Researcher: The target is 7,8-dihydroneopterin aldolase from Actinomycetota: MNDRIVIAGLRELGVHGVLPEEQTRPQPFEVDVELTVDLAEPGESDALDDTVDYSAVSEAVSRVVKSEQYHLLERLASRIAEVCKSDPRVTAVTVTVRKLHPPVRAMVDHVAVRVER

The starting minibinder is: MRFSEEEKERLRREAERIVDRALERLEEKYGGGFDIEAEAEWMMDALKFAIDNNLLESFLWPREIIERGPPPMGYTEEEAEEAEEERR

Computed backbone of the complex, before any changes:
């Protein structure tokens, strides 16, 4: 079974990056999270306690982005994955973190990393 | 807090004035020896993003940067020291 809970387009301001200006100034981030969770039981019971609370996960992810600070997107994405897997019913997670307005010279829409844990 | 699209549009029009006021405070603190356009770009970008995405309660820029942050981009202590000596 490869059921997923999907949280897509979670936007937050955060202070992350290796450049000096990035280490003290908030910038826009966007996060997608796909949680691998068996959804058969909550699909039958309609009981909230039987499933992962995606509102609580979303809030925890938002808190990591806005309240913690990392140099690498890889580290931020790994940290988000750790938070998402704190519920043992989550057996795997895919995290994509986008730096929406990256301070790079190349003409890109964004820079992103995607990790699976 | 969520704003209506009309309220967001009004806030976007006010964003320039908010940033201009913040830049005036930076100039008062650092004497203008900094990259004002770079600071304005970062401030405006973060503020517009906060408005568009209902993140204003999480937004501490630019007050936090002015009061507790590092010197602004492009700031040179040599220019600040010369201005201080001229005032003596």
């Amino acid at each position: 079974m490869n059921d997923r809970i999907v949280i897509a387009g979670l936007r937050e301001l955060g202070v992350h990056g290796v450049l000096p200006e990035e280490q003290t100034r908030p910038q826009p981030f966007e996060v997608d999270v796909e949680l691998t969770v068996d959804l058969a039981e909550p699909g039958e019971s309609d009981a909230l306690d039987d499933t992962v609370d995606y509102s609580a996960v979303s809030e925890a992810v938002s808190r990591v982005v806005k309240s913690e600070q990392y140099h690498l997107l890889e580290r931020l994405a790994s940290r988000i994955a750790e938070v998402c897997k704190s519920d043992p019913r989550v057996t795997a997670v895919t995290v994509t973190v986008r730096k929406l307005h990256p301070p790079v010279r190349a003409m890109v829409d964004h820079v992103a990393v995607r990790v699976e844990r | 807090m969520r704003f209506s699209e009309e309220e967001k549009e009004r806030l976007r029009r006010e964003a320039e004035r908010i940033v201009d006021r913040a830049l005036e405070r930076l100039e008062e603190k650092y004497g203008g020896g900094f990259d004002i356009e770079a600071e304005a770009e970062w401030m405006m970008d973060a503020l517009k993003f906060a408005i568009d995405n209902n993140l204003l309660e999480s937004f501490l820029w630019p007050r936090e940067i002015i009061e507790r942050g590092p010197p602004p981009m492009g700031y040179t202590e040599e220019e600040a020291e010369e201005a201080e000596e001229e005032r003596r």

Modeller: All structures and effects on binding here are computed estimates, presumably reasonable but not measured.

Researcher: Do E39D, W42Y and Y75M make this a better or a worse binder?

Modeller: A far worse one, as predicted, so the start remains our reference. There, binder Glu39 forms a salt bridge with target Arg25, and Trp42 lies against target Glu21, Arg25 and Gln27. Binder Tyr75 has no steady partner. The variant cannot be placed reliably, leaving the cause open.

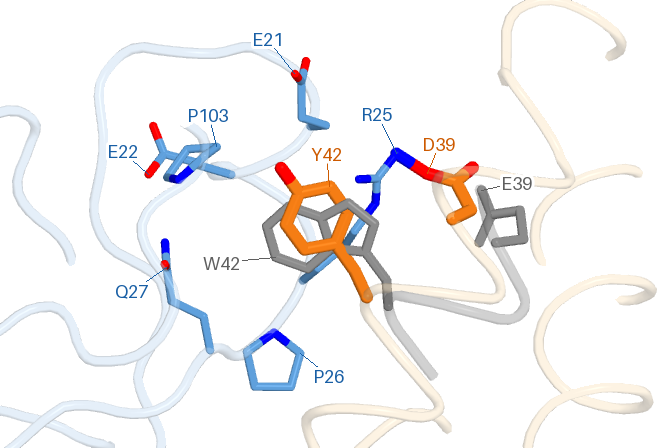
W42Y and E39D near target Glu21, Arg25 and Gln27, with old side chains gray, new ones orange and target residues blue. Here and below, any dashes link polar atoms that lie close in one sampled model; some don't hold up in repeat predictions, and the text doesn't count them.

Researcher: Do W42I, A50Q and W61Q help or hurt?

Modeller: They hurt predicted binding badly, and no convincing complex emerges. Both binder tryptophans rest on target Arg25 in the reference, while Ala50 only grazes target Leu13. Removing two broad rings plausibly leaves the arginine poorly covered.

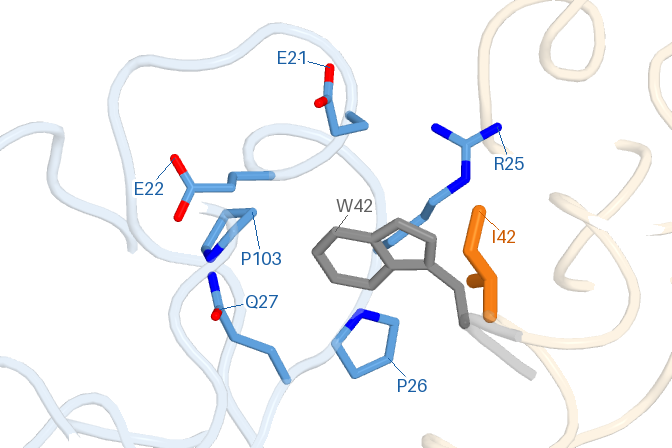
W42I laid onto the reference pose, near target Glu21, Arg25 and Gln27.

Researcher: Is the A46M, F49L, M73I design better, worse or the same?

Modeller: Far worse in the prediction, with no dependable pose. Binder Phe49 ordinarily spans target Arg11, Glu12, Leu13, Pro28 and Leu100, Ala46 brushes Leu13 and Pro26, and Met73 meets Glu21 and Arg25. The mutations stay nonpolar, so shape may be the problem.

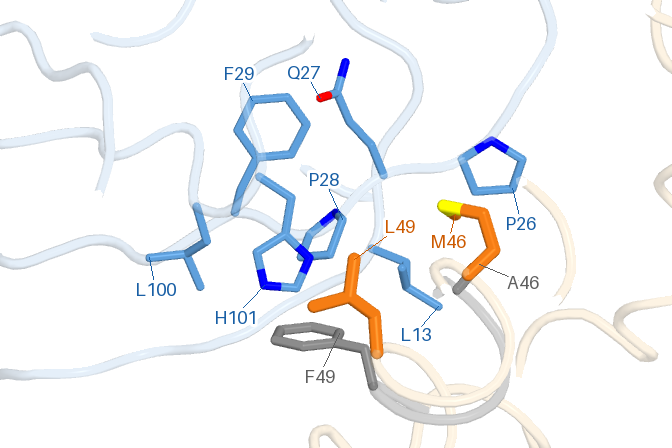
F49L and A46M laid onto the reference pose, near target Leu13, Pro28 and Leu100.

Researcher: What kind of binder do I65D, P70Y and M73H give?

Modeller: A worse one, by prediction. In the binder's loop, His73 loses methionine's packing against target Glu21 and Arg25, and Tyr70 only skims target Thr24, where proline sat snugly. Binder Asp65 loses a faint Thr24 contact, and Asn53 stops packing against target Arg11.

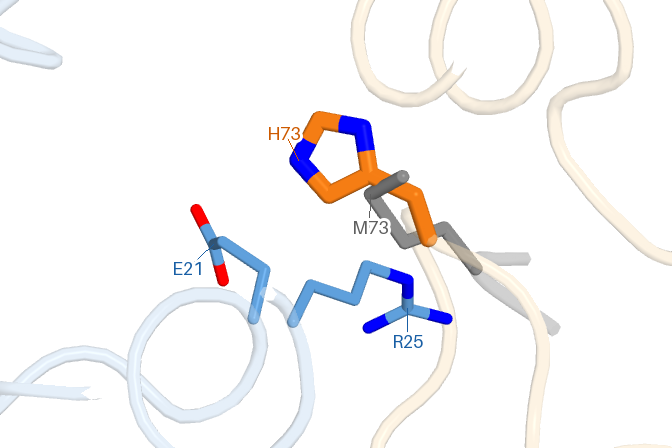
M73H beside target Glu21 and Arg25.

Researcher: Do D45E, A46S and S58V help?

Modeller: They are predicted to hurt greatly, leaving the docking uncertain. Lengthening binder Asp45 could upset its hydrogen bond to target His101. However, the light contacts of binder Ala46, and of Ser58 near target Glu12 and Lys66, may matter too.

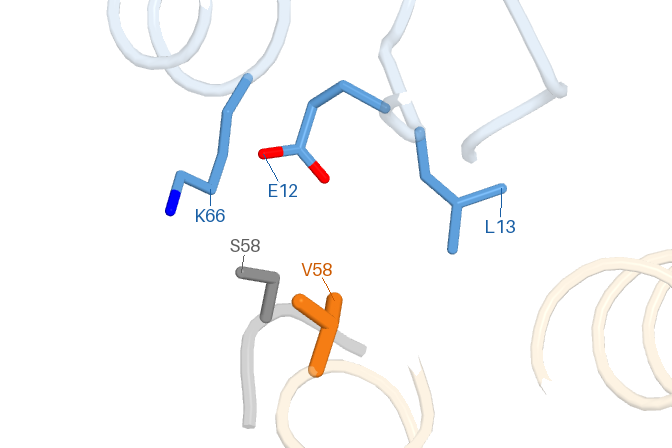
S58V near target Glu12, Leu13 and Lys66.

Researcher: How does F49L with L55V and I65L compare with the reference?

Modeller: It is modelled as far worse, without a trustworthy placement. Binder Leu55 leans on target Glu12, as Phe49 does, so shrinking both may thin one patch. Binder Ile65 has only a glancing contact with target Thr24.

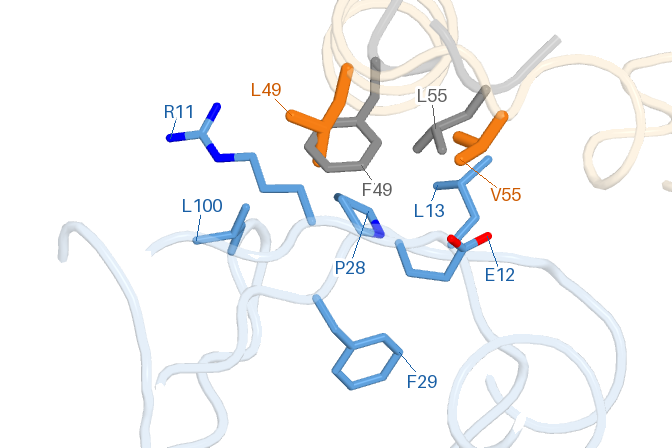
F49L and L55V near target Arg11, Glu12 and Leu13.

Researcher: Do A50N, I65L and P70V yield a better or a worse binder?

Modeller: A much worse predicted binder, with no clear pose. Of these binder residues, only Pro70 packs appreciably, against target Thr24. Such sparse contacts hardly explain the loss, though proline may also stiffen the loop.

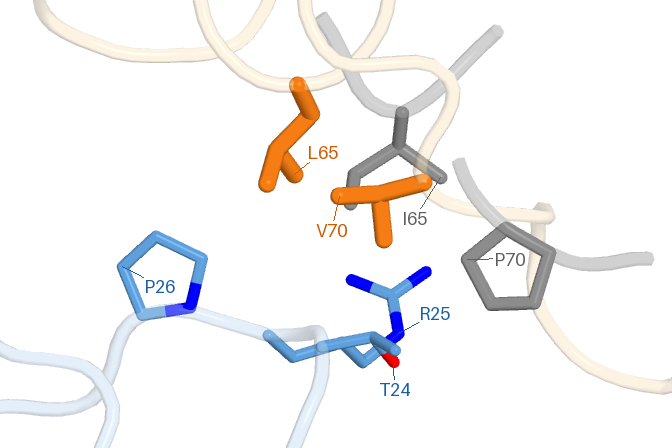
I65L and P70V near target Thr24, Arg25 and Pro26.

Researcher: Do F49M, S58R and F59S help or hurt?

Modeller: They hurt severely in the model, which finds no reliable fit. The binder gives up two rings that cover target Leu13, and its new arginine could bring positive charge near target Lys66.

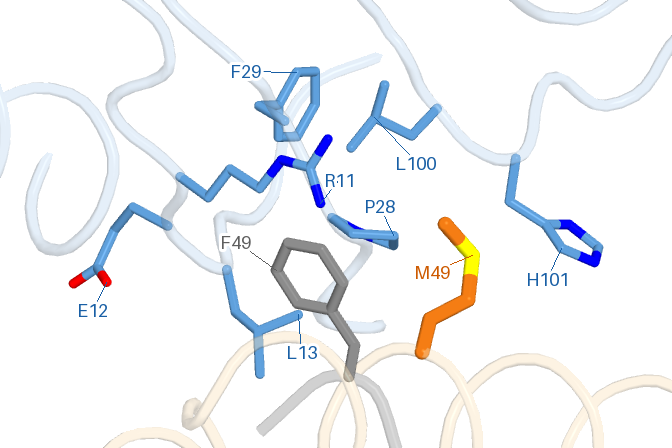
F49M among target Leu13, Pro28 and Leu100.

Researcher: Is E39D with D45N and N53Y better, worse or the same?

Modeller: Far worse, as computed, with the pose unresolved. Each mutation alters a polar link from binder to target: Glu39 to Arg25, Asp45 to His101 and Asn53 to Arg11. Their effects cannot be separated.

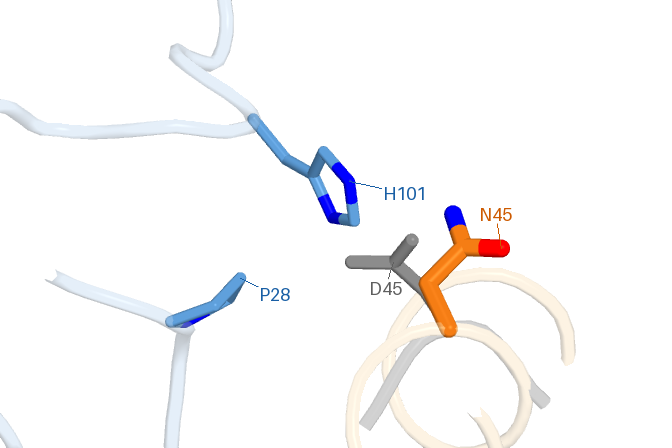
D45N beside target Pro28 and His101.

Researcher: Do E39D, W42Y and P62L make a better or a worse binder?

Modeller: A far better predicted binder, which becomes the reference. Binder Leu62 nestles against target Leu13 and Pro26, where proline had no steady contact. Asp39 keeps the salt bridge to target Arg25. Tyr42 still covers that arginine and adds a hydrogen bond to the backbone of target Pro26.

Elsewhere, binder Glu57 pairs with target Lys66, and binder Ser58 and Trp61 replace Phe59 against target Leu13. The binder's Asp45 hydrogen bond and Leu55 packing disappear. Since E39D and W42Y fare badly alongside Y75M, leucine filling a nonpolar patch is a likely explanation, although no design isolates it.

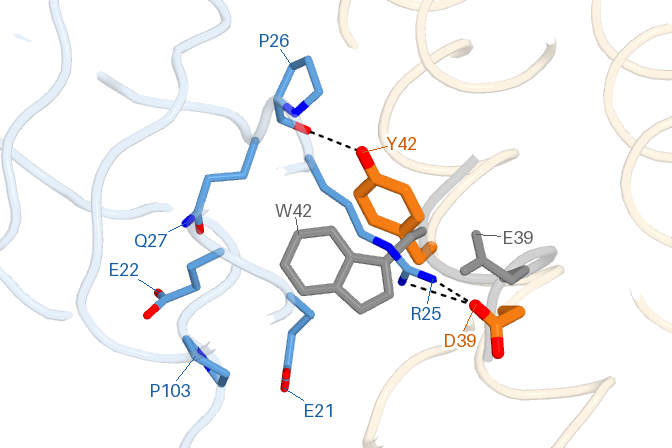
W42Y and E39D near target Arg25, Pro26 and Gln27.

Researcher: Does adding N53L, L62F and P70A help or hurt?

Modeller: It hurts predicted binding heavily, with no credible pose. Leucine cannot reproduce binder Asn53's hydrogen bond to target Arg11, and phenylalanine may crowd target Leu13 and Pro26. Binder Pro70 now has little contact to lose.

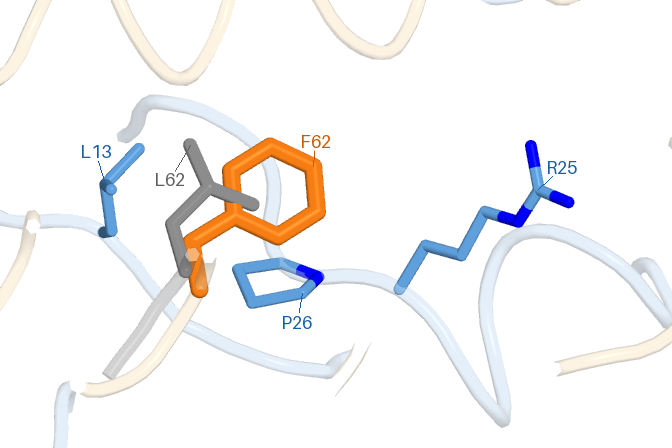
L62F near target Leu13, Arg25 and Pro26.

Researcher: Is Y42F with A50R and I65E better than the reference?

Modeller: It is predicted to be far worse, and its placement is uncertain. Y42F removes the hydroxyl that presumably bonds to the backbone of target Pro26. The other mutations put charges where the binder meets nonpolar target Leu13 and Pro26.

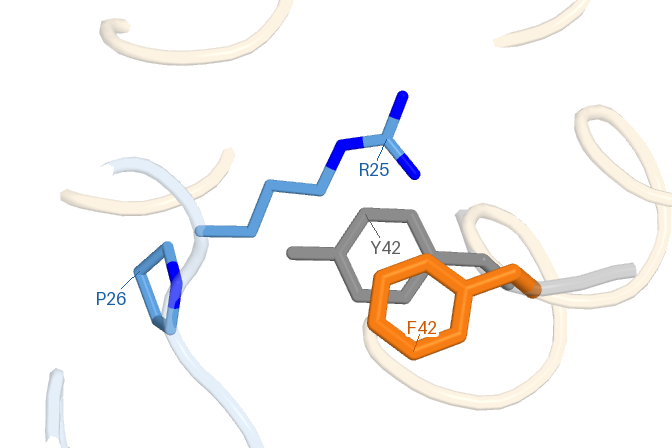
Y42F laid onto the reference pose, beside target Arg25 and Pro26.

Researcher: Do F49L, N53L and L55H give a better or a worse binder?

Modeller: Neither; predicted binding stays comparable, and the reference stands. Binder Leu49 keeps phenylalanine's partners except target Leu100, Leu53 moves from target Arg11 to Glu12, and His55 hydrogen-bonds to target Lys66. The pose shifts, spreading binder Tyr42 onto target Gln27, Pro28 and His101, but breaking the binder's Asp39 and Glu57 salt bridges and Ser58's hydrogen bond to target Glu12. Gains and losses apparently balance.

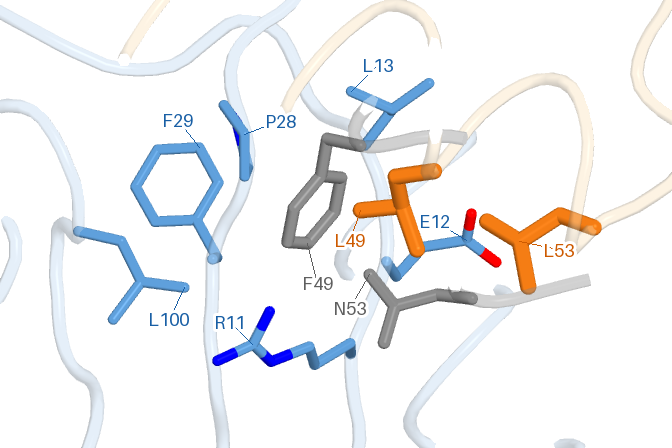
F49L and N53L near target Arg11, Glu12 and Leu13.

Researcher: Do D45H, L55F and E77Q help or hurt?

Modeller: They hurt greatly in the prediction, which offers no settled complex. The original binder residues only brush the target: Asp45 at His101, Leu55 around Glu12, and Glu77 at Thr24. These contacts do not explain the drop.

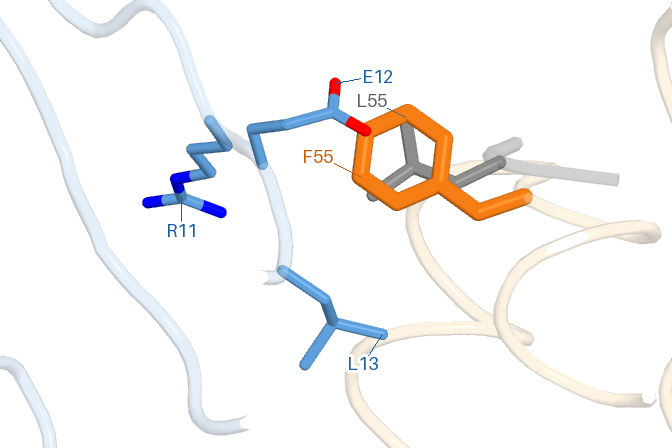
L55F beside target Arg11, Glu12 and Leu13.

Researcher: Is N53Y with E57W and G74N better, worse or the same?

Modeller: Far worse, as modelled, with no secure pose. Tryptophan cannot supply binder Glu57's salt bridge to target Lys66, and tyrosine may be too bulky beside target Arg11. Binder Gly74 only skims target Glu21.

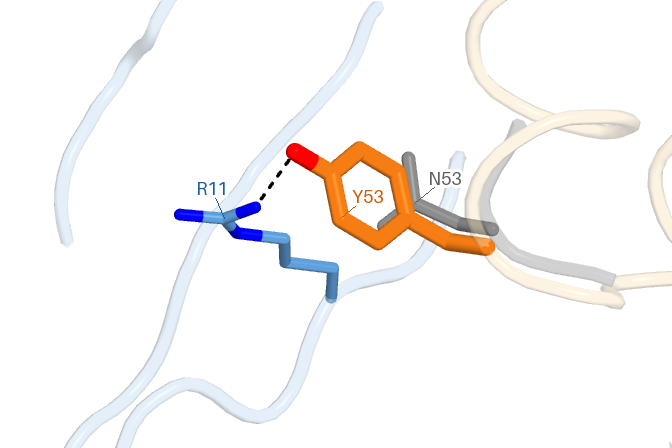
N53Y beside target Arg11.

Researcher: What kind of binder comes from D39E, L55A and S58L?

Modeller: A far worse one is predicted, with no dependable docking. S58L removes the hydroxyl suited to bonding with target Glu12, and L55A trims a marginal contact. Glutamate at binder position 39 reaches target Arg25 in the starting design, so it is not inherently unsuitable.

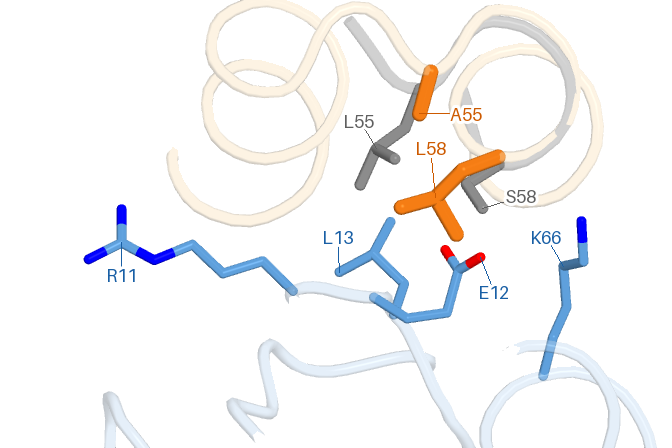
S58L and L55A laid onto the reference pose, near target Glu12, Leu13 and Lys66.

Researcher: Do N53Y, G74N and Y75Q help or hurt?

Modeller: They hurt expected binding sharply, leaving the pose in doubt. Binder Tyr75 merely grazes target Pro20. N53Y and G74N again appear together, so either a disturbed bond to target Arg11 or the loss of a flexible loop glycine could contribute.

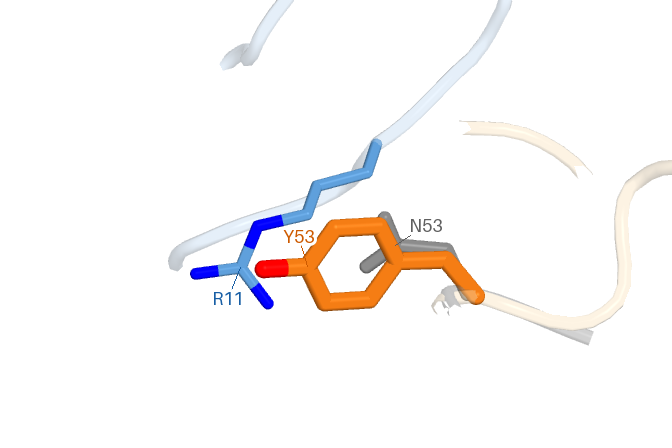
N53Y near target Arg11.

Researcher: Is L26M with P70I and Y75M better, worse or the same?

Modeller: Better in the prediction, and it becomes the reference. Binder Ile70 rests against target Arg25, whereas proline only brushed target Thr24, which binder Glu77 now packs against. Binder Met75 stays in light contact with target Pro20, and Met26, in the binder's first helix, has no steady target partner. Closer loop packing may explain the gain, but no mutation is isolated.

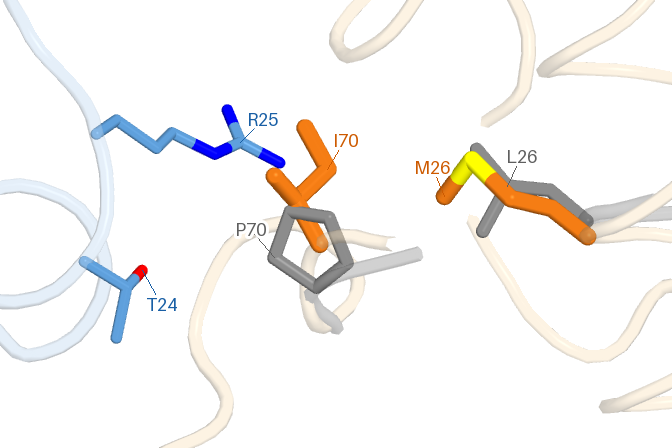
P70I and L26M, with target Thr24 and Arg25.

Researcher: Which design is best overall?

Modeller: The one carrying L26M, E39D, W42Y, P62L, P70I and Y75M, predicted to bind far better than the start, with a confidently modelled interface: MRFSEEEKERLRREAERIVDRALERMEEKYGGGFDIEADAEYMMDALKFAIDNNLLESFLWLREIIERGIPPMGMTEEEAEEAEEERR

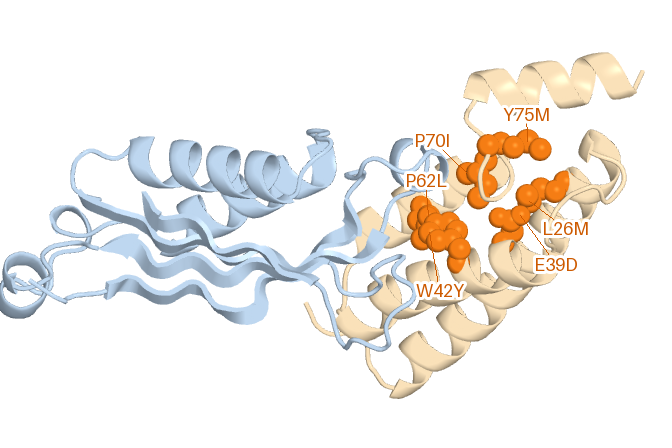
The final complex, with the target pale blue, the binder pale orange and side chains changed from the start as orange spheres.

Researcher: What does this target want from a binder?

Modeller: The predictions favor nonpolar cover over target Leu13, Pro26 and Pro28, supplied by Phe49 on the binder's second helix and Trp61, Leu62 and Ile65 on its third. Around target Arg25, they favor an acid at binder position 39, nonpolar loop residues at 70 and 73, and a tyrosine at 42 that also bonds to the target backbone. Binder Asn53, Glu57 and Ser58 add polar links to target Arg11, Lys66 and Glu12, respectively.

They disfavor stripping several aromatic rings, placing charges against the nonpolar patch, and dropping polar links without compensating contacts. These lessons come from combined mutations and depend on context: F49L appears in both much poorer designs and a comparable one.